# Minibinder design against D-inositol-3-phosphate glycosyltransferase

The target is D-inositol-3-phosphate glycosyltransferase from Sulfuracidifex tepidarius.

Target sequence: MAEIYRASKVFLYTSKLEAFPLPPLEAMASGTAVVSTDNIGIREYGLHRYNCLLDTQHNEINLSRYTLELLNNEDFRLKLVRNGLSTVQKYSWNVIVENWMKMLEEITNDFNKNIRI

Starting binder: SDAERARRQEQTLEFLAQLISFAFDLEKGVERITGNEDVDVEFSAIIRYDEEKVEILSVEAGFEIVDNN

Backbone model:
Amino acid sequence: MAEIYRASKVFLYTSKLEAFPLPPLEAMASGTAVVSTDNIGIREYGLHRYNCLLDTQHNEINLSRYTLELLNNEDFRLKLVRNGLSTVQKYSWNVIVENWMKMLEEITNDFNKNIRI
Amino acid sequence: SDAERARRQEQTLEFLAQLISFAFDLEKGVERITGNEDVDVEFSAIIRYDEEKVEILSVEAGFEIVDNN
């Protein structure tokens, strides 16, 4: 527990265009602060300066400065981490899997009805 | 010292910028090979700062050709 708080850890992600990028969400779930290009899809859950830092210009200097900002500012980094964990709860793997299983049950039930066995 | 700390932070910034620029250069390289198709390089790194030392814990990269039609 204390060792985690002493180490600065940042997940840096670059991508031009995504539909729904899972790697930054997984980083949030692991308690890691996120710096990313604004690849459109990340906006489904990412909000600049709330749970991540996003660079709309896809610029290596901007991304580097964001990364260094989080490495040097523990309070701000931990704020993003906590907000990221809260964000992930909306996309909890247990909730996602449960909804996925429920959807499969509906498809299976419809299939059984249609085959009339 | 403050001066030494500032110099190390500048070196860290330059290193990070070079790392990210490498990811962007991969996009350009693949575009040249494929003849002007848009390429998206997905790059990620986990970076740790411990006692003023930068550690790269992981680096991952992949790419795909993006259809702009």
């Amino acid at each position: 527990m204390a060792e985690i708080y002493r180490a600065s850890k940042v997940f840096l992600y670059t991508s031009k265009l995504e539909a729904f990028p899972l790697p930054p969400l997984e980083a949030m779930a692991s308690g890691t602060a996120v710096v990313s290009t604004d690849n459109i899809g990340i906006r489904e859950y990412g909000l600049h300066r709330y749970n991540c830092l996003l660079d709309t210009q896809h610029n290596e200097i901007n991304l580097s400065r964001y990364t260094l900002e989080l490495l040097n500012n523990e309070d701000f980094r931990l704020k993003l981490v906590r907000n990221g964990l809260s964000t992930v709860q909306k996309y909890s793997w247990n909730v996602i899997v449960e909804n996925w299983m429920k959807m499969l049950e509906e498809i299976t039930n419809d299939f059984n009805k249609n085959i009339r066995i | 010292s403050d001066a030494e700390r500032a110099r190390r932070q500048e070196q860290t910034l330059e290193f990070l910028a070079q790392l990210i620029s490498f990811a962007f250069d991969l996009e350009k390289g693949v575009e040249r090979i494929t003849g002007n198709e848009d390429v998206d390089v997905e790059f990620s790194a986990i970076i740790r700062y411990d006692e003023e030392k930068v550690e790269i814990l992981s680096v991952e990269a992949g790419f795909e050709i993006v259809d702009n039609n």

All structures and binding effects here are computed, and none has been measured.

Step 1. With p.Phe24Thr, p.Ile46Val and p.Tyr49Phe, predicted affinity falls sharply. The variant has no reliable modeled position on the target. In the starting design, Phe24 rests against target His58, Asn59 and Glu60, Ile46 against target Lys9 and Phe11, and Tyr49 against target Leu71. All three side chains shrink, so lost packing is a plausible cause.

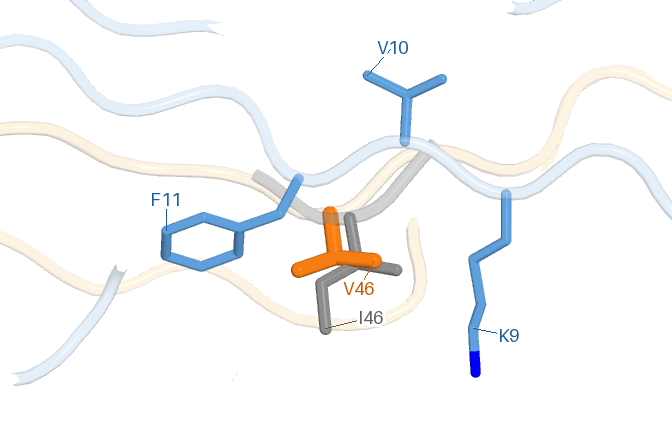
The p.Ile46Val swap, laid onto the starting pose near target Lys9, Val10 and Phe11, with the old side chain gray, the new one orange and target residues blue. Here and below, any dashes link polar atoms that lie close in one sampled model; a bond that most other predictions lack is treated as absent in the text.

Step 2. Together, p.Thr12Tyr, p.Leu13Glu and p.Ala17His are predicted to be very harmful. No convincing complex emerges. In the incumbent, still the starting design, Thr12 and Leu13 of the binder's first helix cover target Leu68, and the Ala17 backbone hydrogen-bonds to target Ser64. A charge and two bulky rings may fit poorly between these helices.

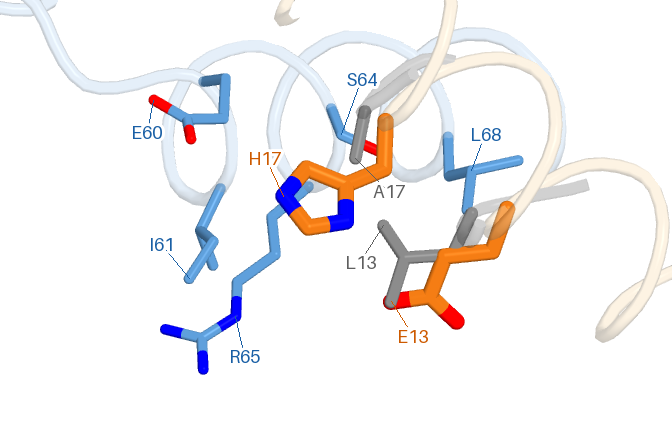
The p.Leu13Glu and p.Ala17His swaps beside target Ser64, Arg65 and Leu68.

Step 3. Predicted affinity rises with p.Ser21Arg, p.Glu27Gln and p.Glu42Pro, and this variant becomes the incumbent. Ser21 only grazed target Glu60, whereas the long, positive Arg21 forms a salt bridge with it. Gln27 packs more closely on target Lys16 than Glu27 did. Pro42 keeps contact with target Tyr13, giving up a hydrogen bond but removing a negative charge near target Glu18. Elsewhere, Ser44 gains contact with that tyrosine, and Val39 loses a backbone hydrogen bond to target Lys16. Better charge matching may explain the gain, though no swap is isolated.

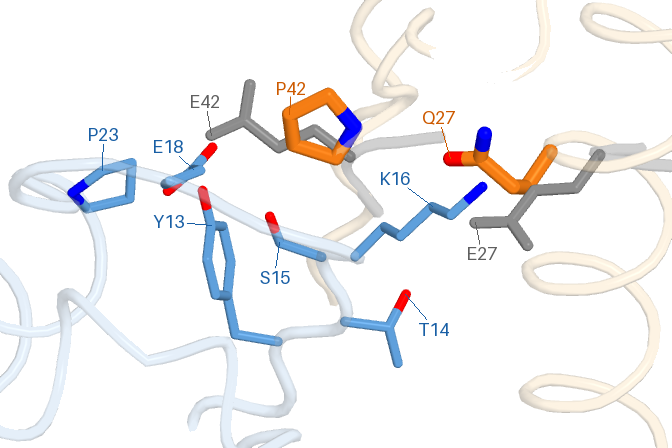
The p.Glu42Pro and p.Glu27Gln swaps near target Tyr13, Lys16 and Glu18.

Step 4. The swaps p.Ala23Val, p.Glu31Leu and p.Glu37Lys bring a large fall in predicted affinity. The binder's placement becomes uncertain. Leucine cannot replace the salt bridge from Glu31 to target Lys16, and Lys37 adds a positive charge where the binder's backbone hydrogen-bonded to that same lysine. Ala23 had only brushed target Thr14.

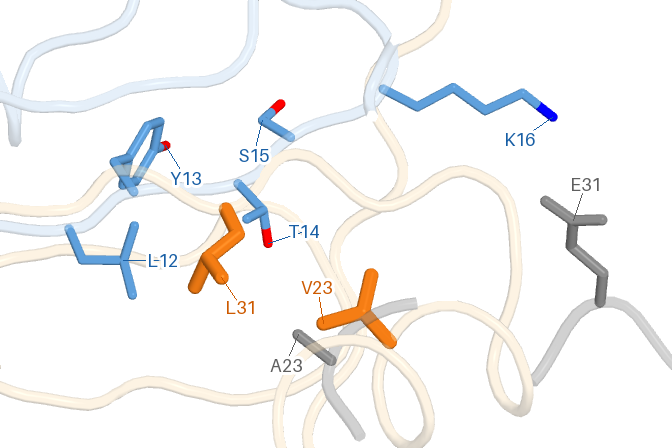
The p.Glu31Leu and p.Ala23Val swaps, laid onto the incumbent's pose near target Thr14 and Lys16.

Step 5. Combining p.Leu13Phe, p.Ala17Leu and p.Glu31Phe is predicted to be very harmful. Leu17 makes more contact than alanine, reaching target Glu60 and Ile61 and bonding through its backbone to target Ser64, and Gln9 now meets target Asn72. However, Phe13 loses leucine's contact with target Leu68, and Phe31 has no lasting partner in place of the salt bridge. These losses appear to outweigh the gains.

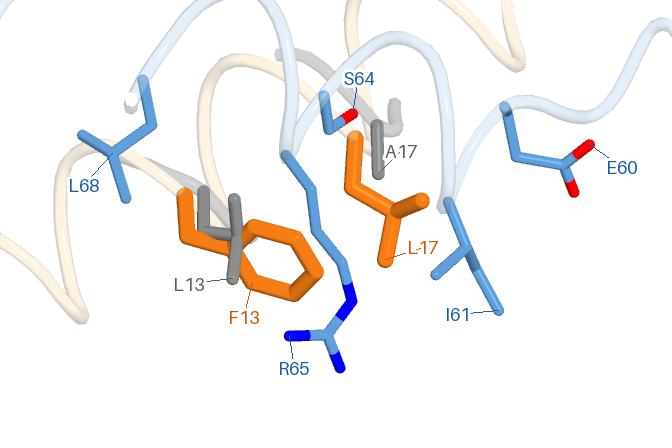
The p.Leu13Phe and p.Ala17Leu swaps facing target Glu60, Ile61, Ser64, Arg65 and Leu68.

Step 6. Under p.Glu31Lys, p.Asp40Ala and p.Tyr49Phe, predicted affinity falls steeply. No dependable binding arrangement is found. Lys31 puts a like charge where the salt bridge to target Lys16 was, and Ala40 lacks the carboxylate that hydrogen-bonded to target Ser15 and the Lys16 backbone. Both probably weaken the hold on this target loop. Phe49 removes a hydroxyl from the ring lying against target Leu71.

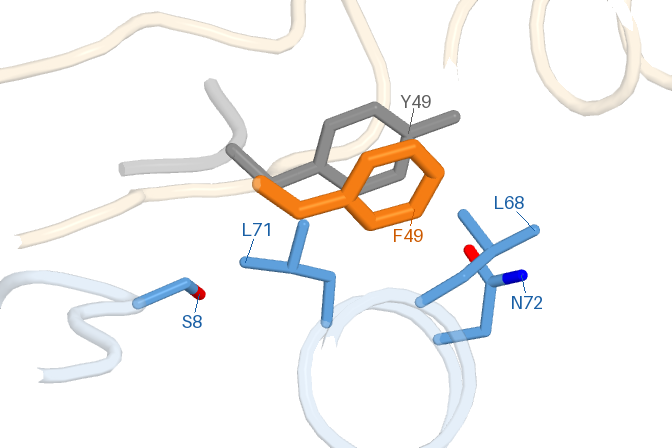
The p.Tyr49Phe swap, laid onto the incumbent's pose near target Ser8, Leu71 and Asn72.

Step 7. The set p.Ala17Glu, p.Phe24Ile and p.Tyr49Trp is predicted to do substantial harm. The incumbent's Phe24 sits among target Thr14, Thr37, His58, Asn59, Glu60 and Leu63, while Ile24 reaches only Asn59, suggesting that this site needs a broad ring. Glu17 brings an acid against target Glu60. Trp49 preserves both the backbone pairing with target Ser8 and the packing on target Leu71, making it the least obvious cause.

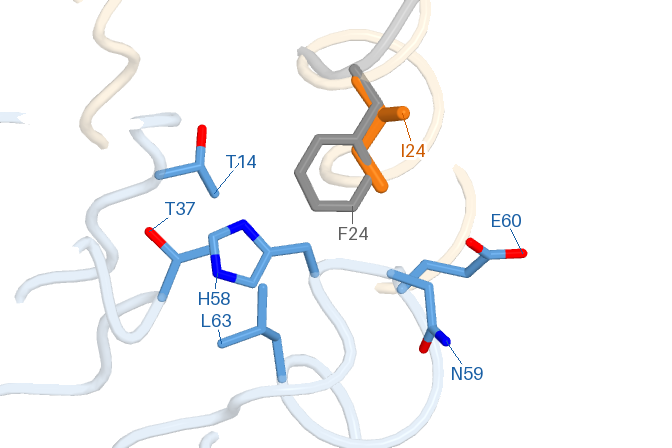
The p.Phe24Ile swap among target Thr14, Thr37, His58, Asn59, Glu60 and Leu63.

Step 8. Predicted affinity falls with p.Gln9Arg, p.Leu13Phe and p.Leu19Phe. Arg9 and Phe19 turn glancing contacts into packing, on target Leu68 and Leu12 respectively. Phe13 gains target Ile61 and a backbone hydrogen bond to target Ser64, but again leaves target Leu68, while Ile46 loses target Phe11. The larger side chains seem to shift the fit without improving it.

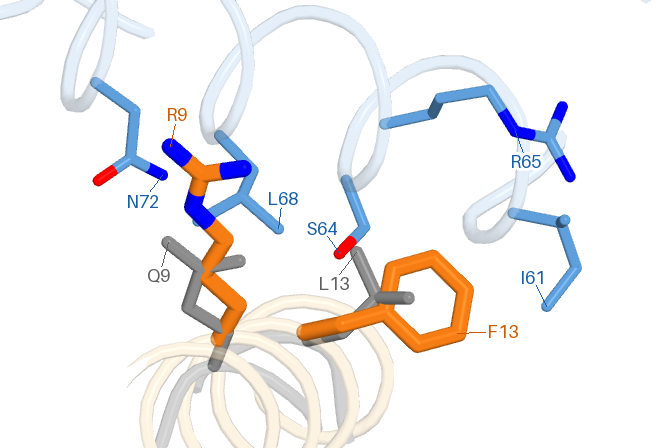
The p.Leu13Phe and p.Gln9Arg swaps near target Ile61, Ser64, Arg65 and Leu68.

Step 9. The swaps p.Gln11Arg, p.Asp38Asn and p.Val66Ile are predicted to be helpful, and all enter the incumbent. Positions 11 and 38 have no stable target contact before or after. Ile66, slightly longer than valine, reaches target Leu17 and adds a hydrophobic contact. Asp40 also packs on target Lys16, although binder Glu64 now lies near the like-charged target Glu18. The contact at 66 is a possible explanation, but indirect effects cannot be excluded.

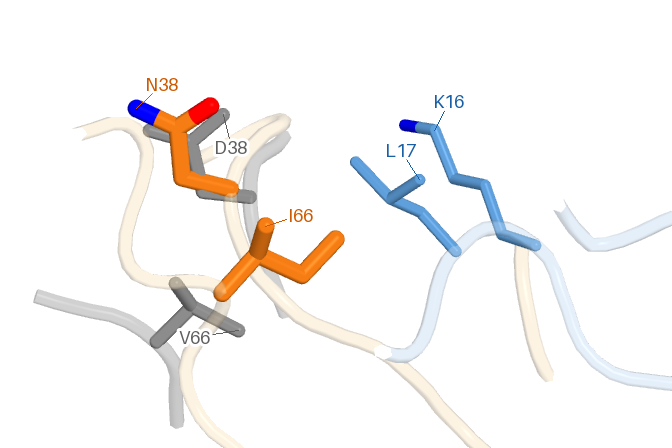
The p.Val66Ile and p.Asp38Asn swaps near target Lys16 and Leu17.

Step 10. With p.Leu16Phe, p.Asp40Ile and p.Pro42Ile, predicted affinity falls a long way. The modeled complex is unreliable. Phenylalanine may crowd the space where Leu16 meets target Ser64 and Thr67. Ile40 removes a charge near target Glu18, but also the side-chain hydrogen bonds to target Ser15 and Lys16. Ile42 gives up the rigid proline ring that lay on target Tyr13.

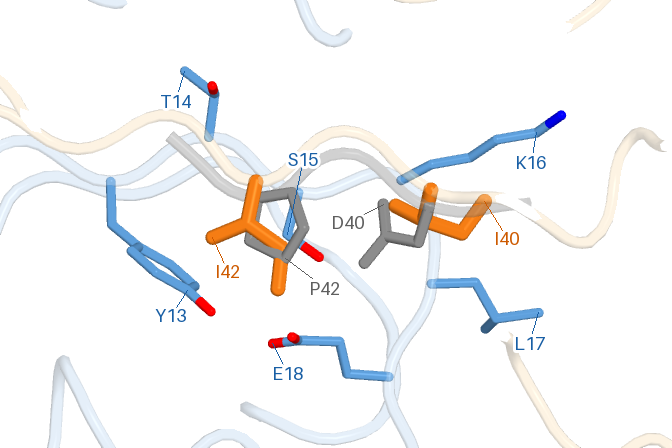
The p.Asp40Ile and p.Pro42Ile swaps, laid onto the incumbent's pose near target Tyr13, Ser15, Lys16 and Glu18.

Step 11. Taken together, p.Gln9Val, p.Phe43Leu and p.Ile46Val are predicted to be strongly harmful. Val9, like glutamine, hardly touches the target. Leu43 keeps its backbone pairing with target Thr14 and adds a hydrogen bond to it. The shorter Val46 only skims target Phe11, on which isoleucine packed. That loss may contribute, but the contacts do not fully explain so large a fall.

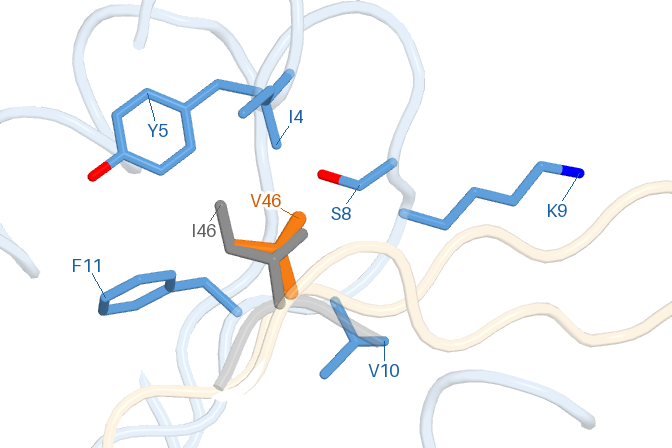
The p.Ile46Val swap beside target Lys9, Val10 and Phe11.

Step 12. A large fall in predicted affinity follows p.Thr12Ala, p.Leu19Tyr and p.Glu64Val. Ala12 still meets target Leu68, Tyr19 packs more closely on target Leu12, and Val64 removes the repulsion with target Glu18. Binder Gln9, Ala17 and Ile47 gain contacts, while Leu57 loses target Lys9. These mostly favorable changes do not account for the outcome.

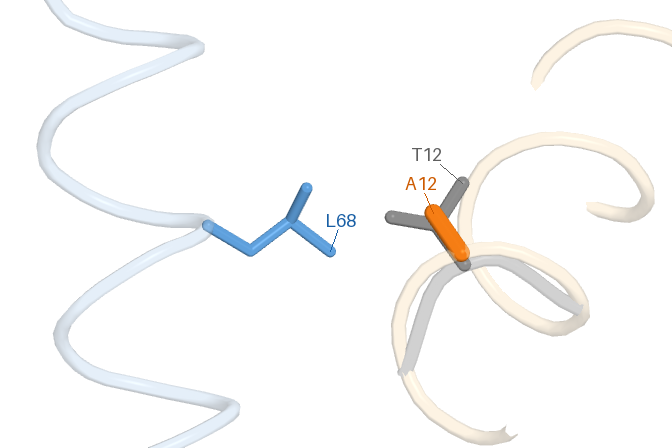
The p.Thr12Ala swap next to target Leu68.

Step 13. Introducing p.Leu16Phe, p.Ala17Val and p.Phe24Ala is predicted to be very harmful. The binder has no well-defined placement. Alanine would leave most of the Phe24 site between target Thr14 and Leu63 empty, and Phe16 again adds bulk against target Ser64 and Thr67. Either could mask any effect of Val17, at a position that had barely reached the target.

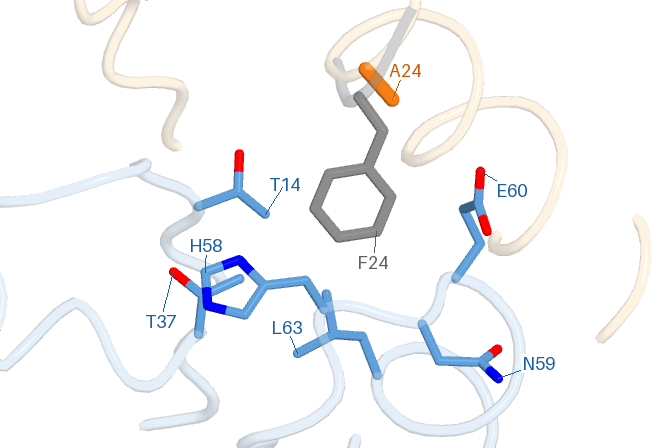
The p.Phe24Ala swap near target Thr14, Thr37, His58, Glu60 and Leu63.

Step 14. Predicted affinity falls heavily with p.Leu16Lys, p.Ile20Phe and p.Ala45Phe. No trustworthy pose results. Ile20 normally nestles among target Leu12, Glu60, Leu63 and Ser64, and the Ala45 backbone pairs with target Leu12. Two added rings could overfill this region, while Lys16 on the binder brings charge to the packing against target Ser64 and Thr67.

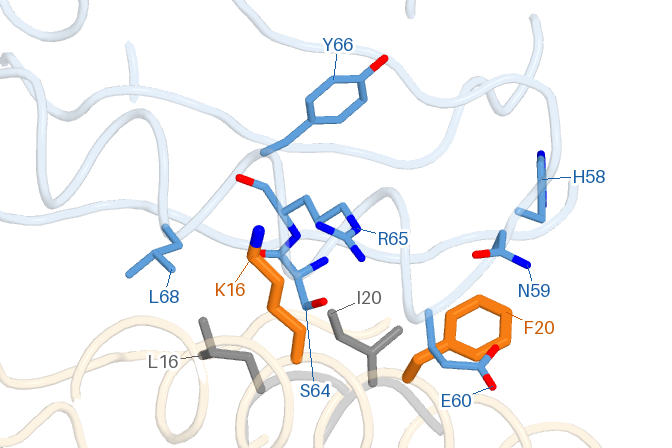
The p.Ile20Phe and p.Leu16Lys swaps, laid onto the incumbent's pose near target Glu60, Ser64 and Leu68.

Step 15. With p.Ala17Ile, p.Glu52Asp and p.Val54Pro, predicted affinity rises, and all three are carried forward. Ile17 packs on target Ile61, beyond alanine's reach, and its backbone hydrogen-bonds to target Ser64. Leu16 bonds to that serine too, and Tyr49 to target Asn72. Binder Glu64 no longer sits near target Glu18, though Asp40 and Leu57 lose some packing. Positions 52 and 54 have no persistent target contact before or after, but could influence their loop's shape. Ile17 is a plausible contributor, yet Leu17 made similar contacts in step 5, so these alone do not ensure a gain.

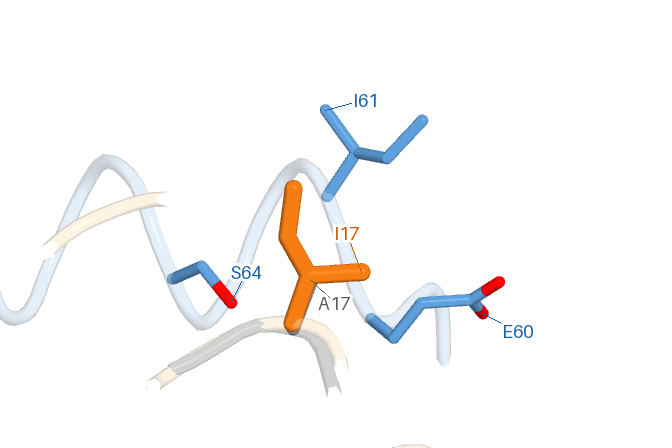
The p.Ala17Ile swap facing target Glu60, Ile61 and Ser64.

Step 16. The swaps p.Phe43Gly, p.Ala45Leu and p.Ile47Gln are predicted to be severely harmful. Backbone pairing with target Thr14, Leu12 and Val10 survives, and new backbone hydrogen bonds appear. Leu45 gains packing on target Leu12, but Gln47 loses it and places a polar group against target Leu71. Ile46 loses target Lys9, and Tyr49 its bond to target Asn72. Glycine may also loosen the binder's strand, so intact pairing seems insufficient without suitable side chains.

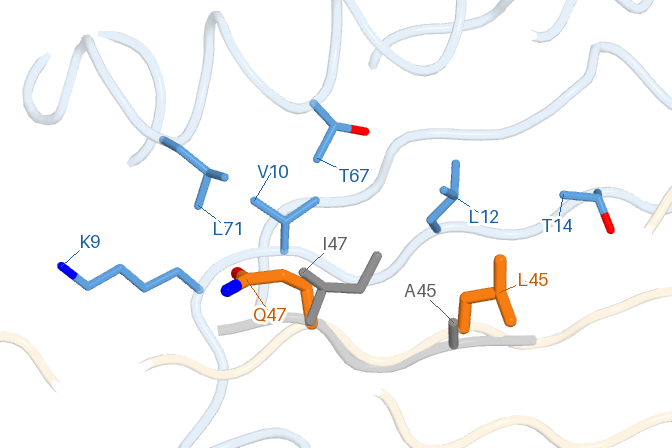
The p.Ile47Gln and p.Ala45Leu swaps near target Val10, Leu12 and Leu71.

Step 17. Predicted affinity falls under p.Ile17Gln, p.Ile47Leu and p.Glu51Asp. Gln17 meets target Glu60 instead of Ile61, and the backbone bonds from positions 16 and 17 to target Ser64 disappear. Leu47 keeps target Leu12 but misses Leu71, suggesting that shape matters as well as hydrophobicity. Position 51 stays clear of the target.

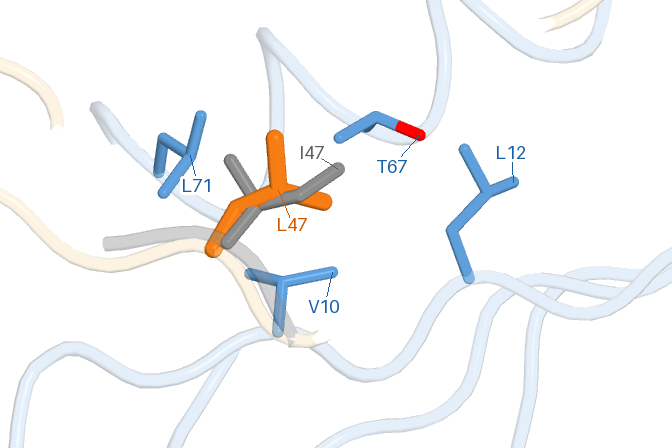
The p.Ile47Leu swap near target Val10, Leu12, Thr67 and Leu71.

Step 18. The combination of p.Gln9Lys, p.Ala23Leu and p.Glu31Met is predicted to be harmful. Binder Lys9 retains contact with target Asn72, and Leu23 still only grazes target Thr14. Met31 lies against target Lys16 but cannot form a salt bridge. Asp40 gains contacts along that target loop, while Ile47 loses target Leu71. The missing charge pair is a likely contributor.

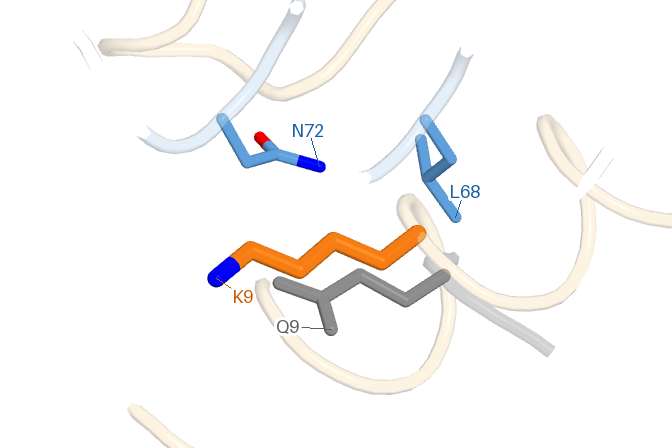
The p.Gln9Lys swap near target Leu68 and Asn72.

The best design is the incumbent from step 15, which carries the swaps of steps 3, 9 and 15. Its modeled interface is confident, and its predicted affinity is far above that of the starting design.

Final binder: SDAERARRQERTLEFLIQLIRFAFDLQKGVERITGNENVDVPFSAIIRYDEDKPEILSVEAGFEIIDNN

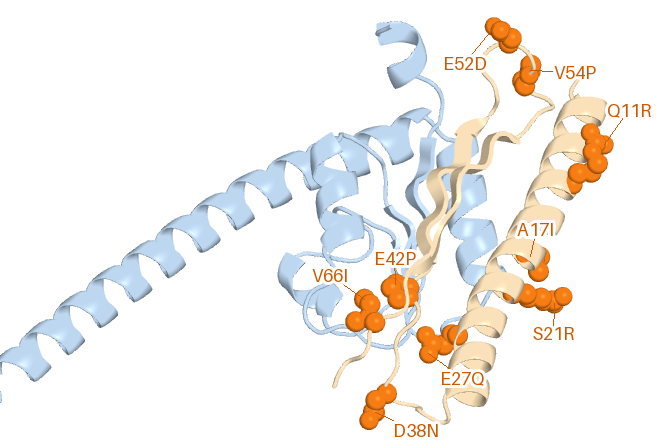
The whole final complex, with the target pale blue, the binder pale orange and side chains that differ from the start as orange spheres.

The predictions favor a binder that lays a helix against the target's Glu60 to Asn72 helix and pairs a strand with target Val10, Leu12 and Thr14. Because swaps always come in groups, preferences at single positions are inferences.

On the binder's helix, the models favor aliphatic side chains: Leu13 against target Leu68, Leu16 against target Ser64 and Thr67, Ile17 against target Ile61, and Ile20 against target Leu12 and Leu63. Phe24 supplies a broad ring to the site around target His58 to Glu60. Along the strand, the favored pattern is Phe43, a small Ala45, isoleucine at 46 and 47, and Tyr49 reaching target Leu71 and Asn72.

Around this core, the predictions favor complementary polar groups: Arg21 for target Glu60, Glu31 for target Lys16, and Asp40 hydrogen-bonding to that lysine's backbone. An uncharged Pro42 suits the spot on target Tyr13 near Glu18.

Changes to avoid, on these predictions, are rings or charges at binder positions 13 and 16, extra bulk at 20 and 45, smaller side chains at 24 and 46, and loss of the acids at 31 and 40. Added contacts alone are a poor guide, since several variants gain them and still fall in predicted affinity.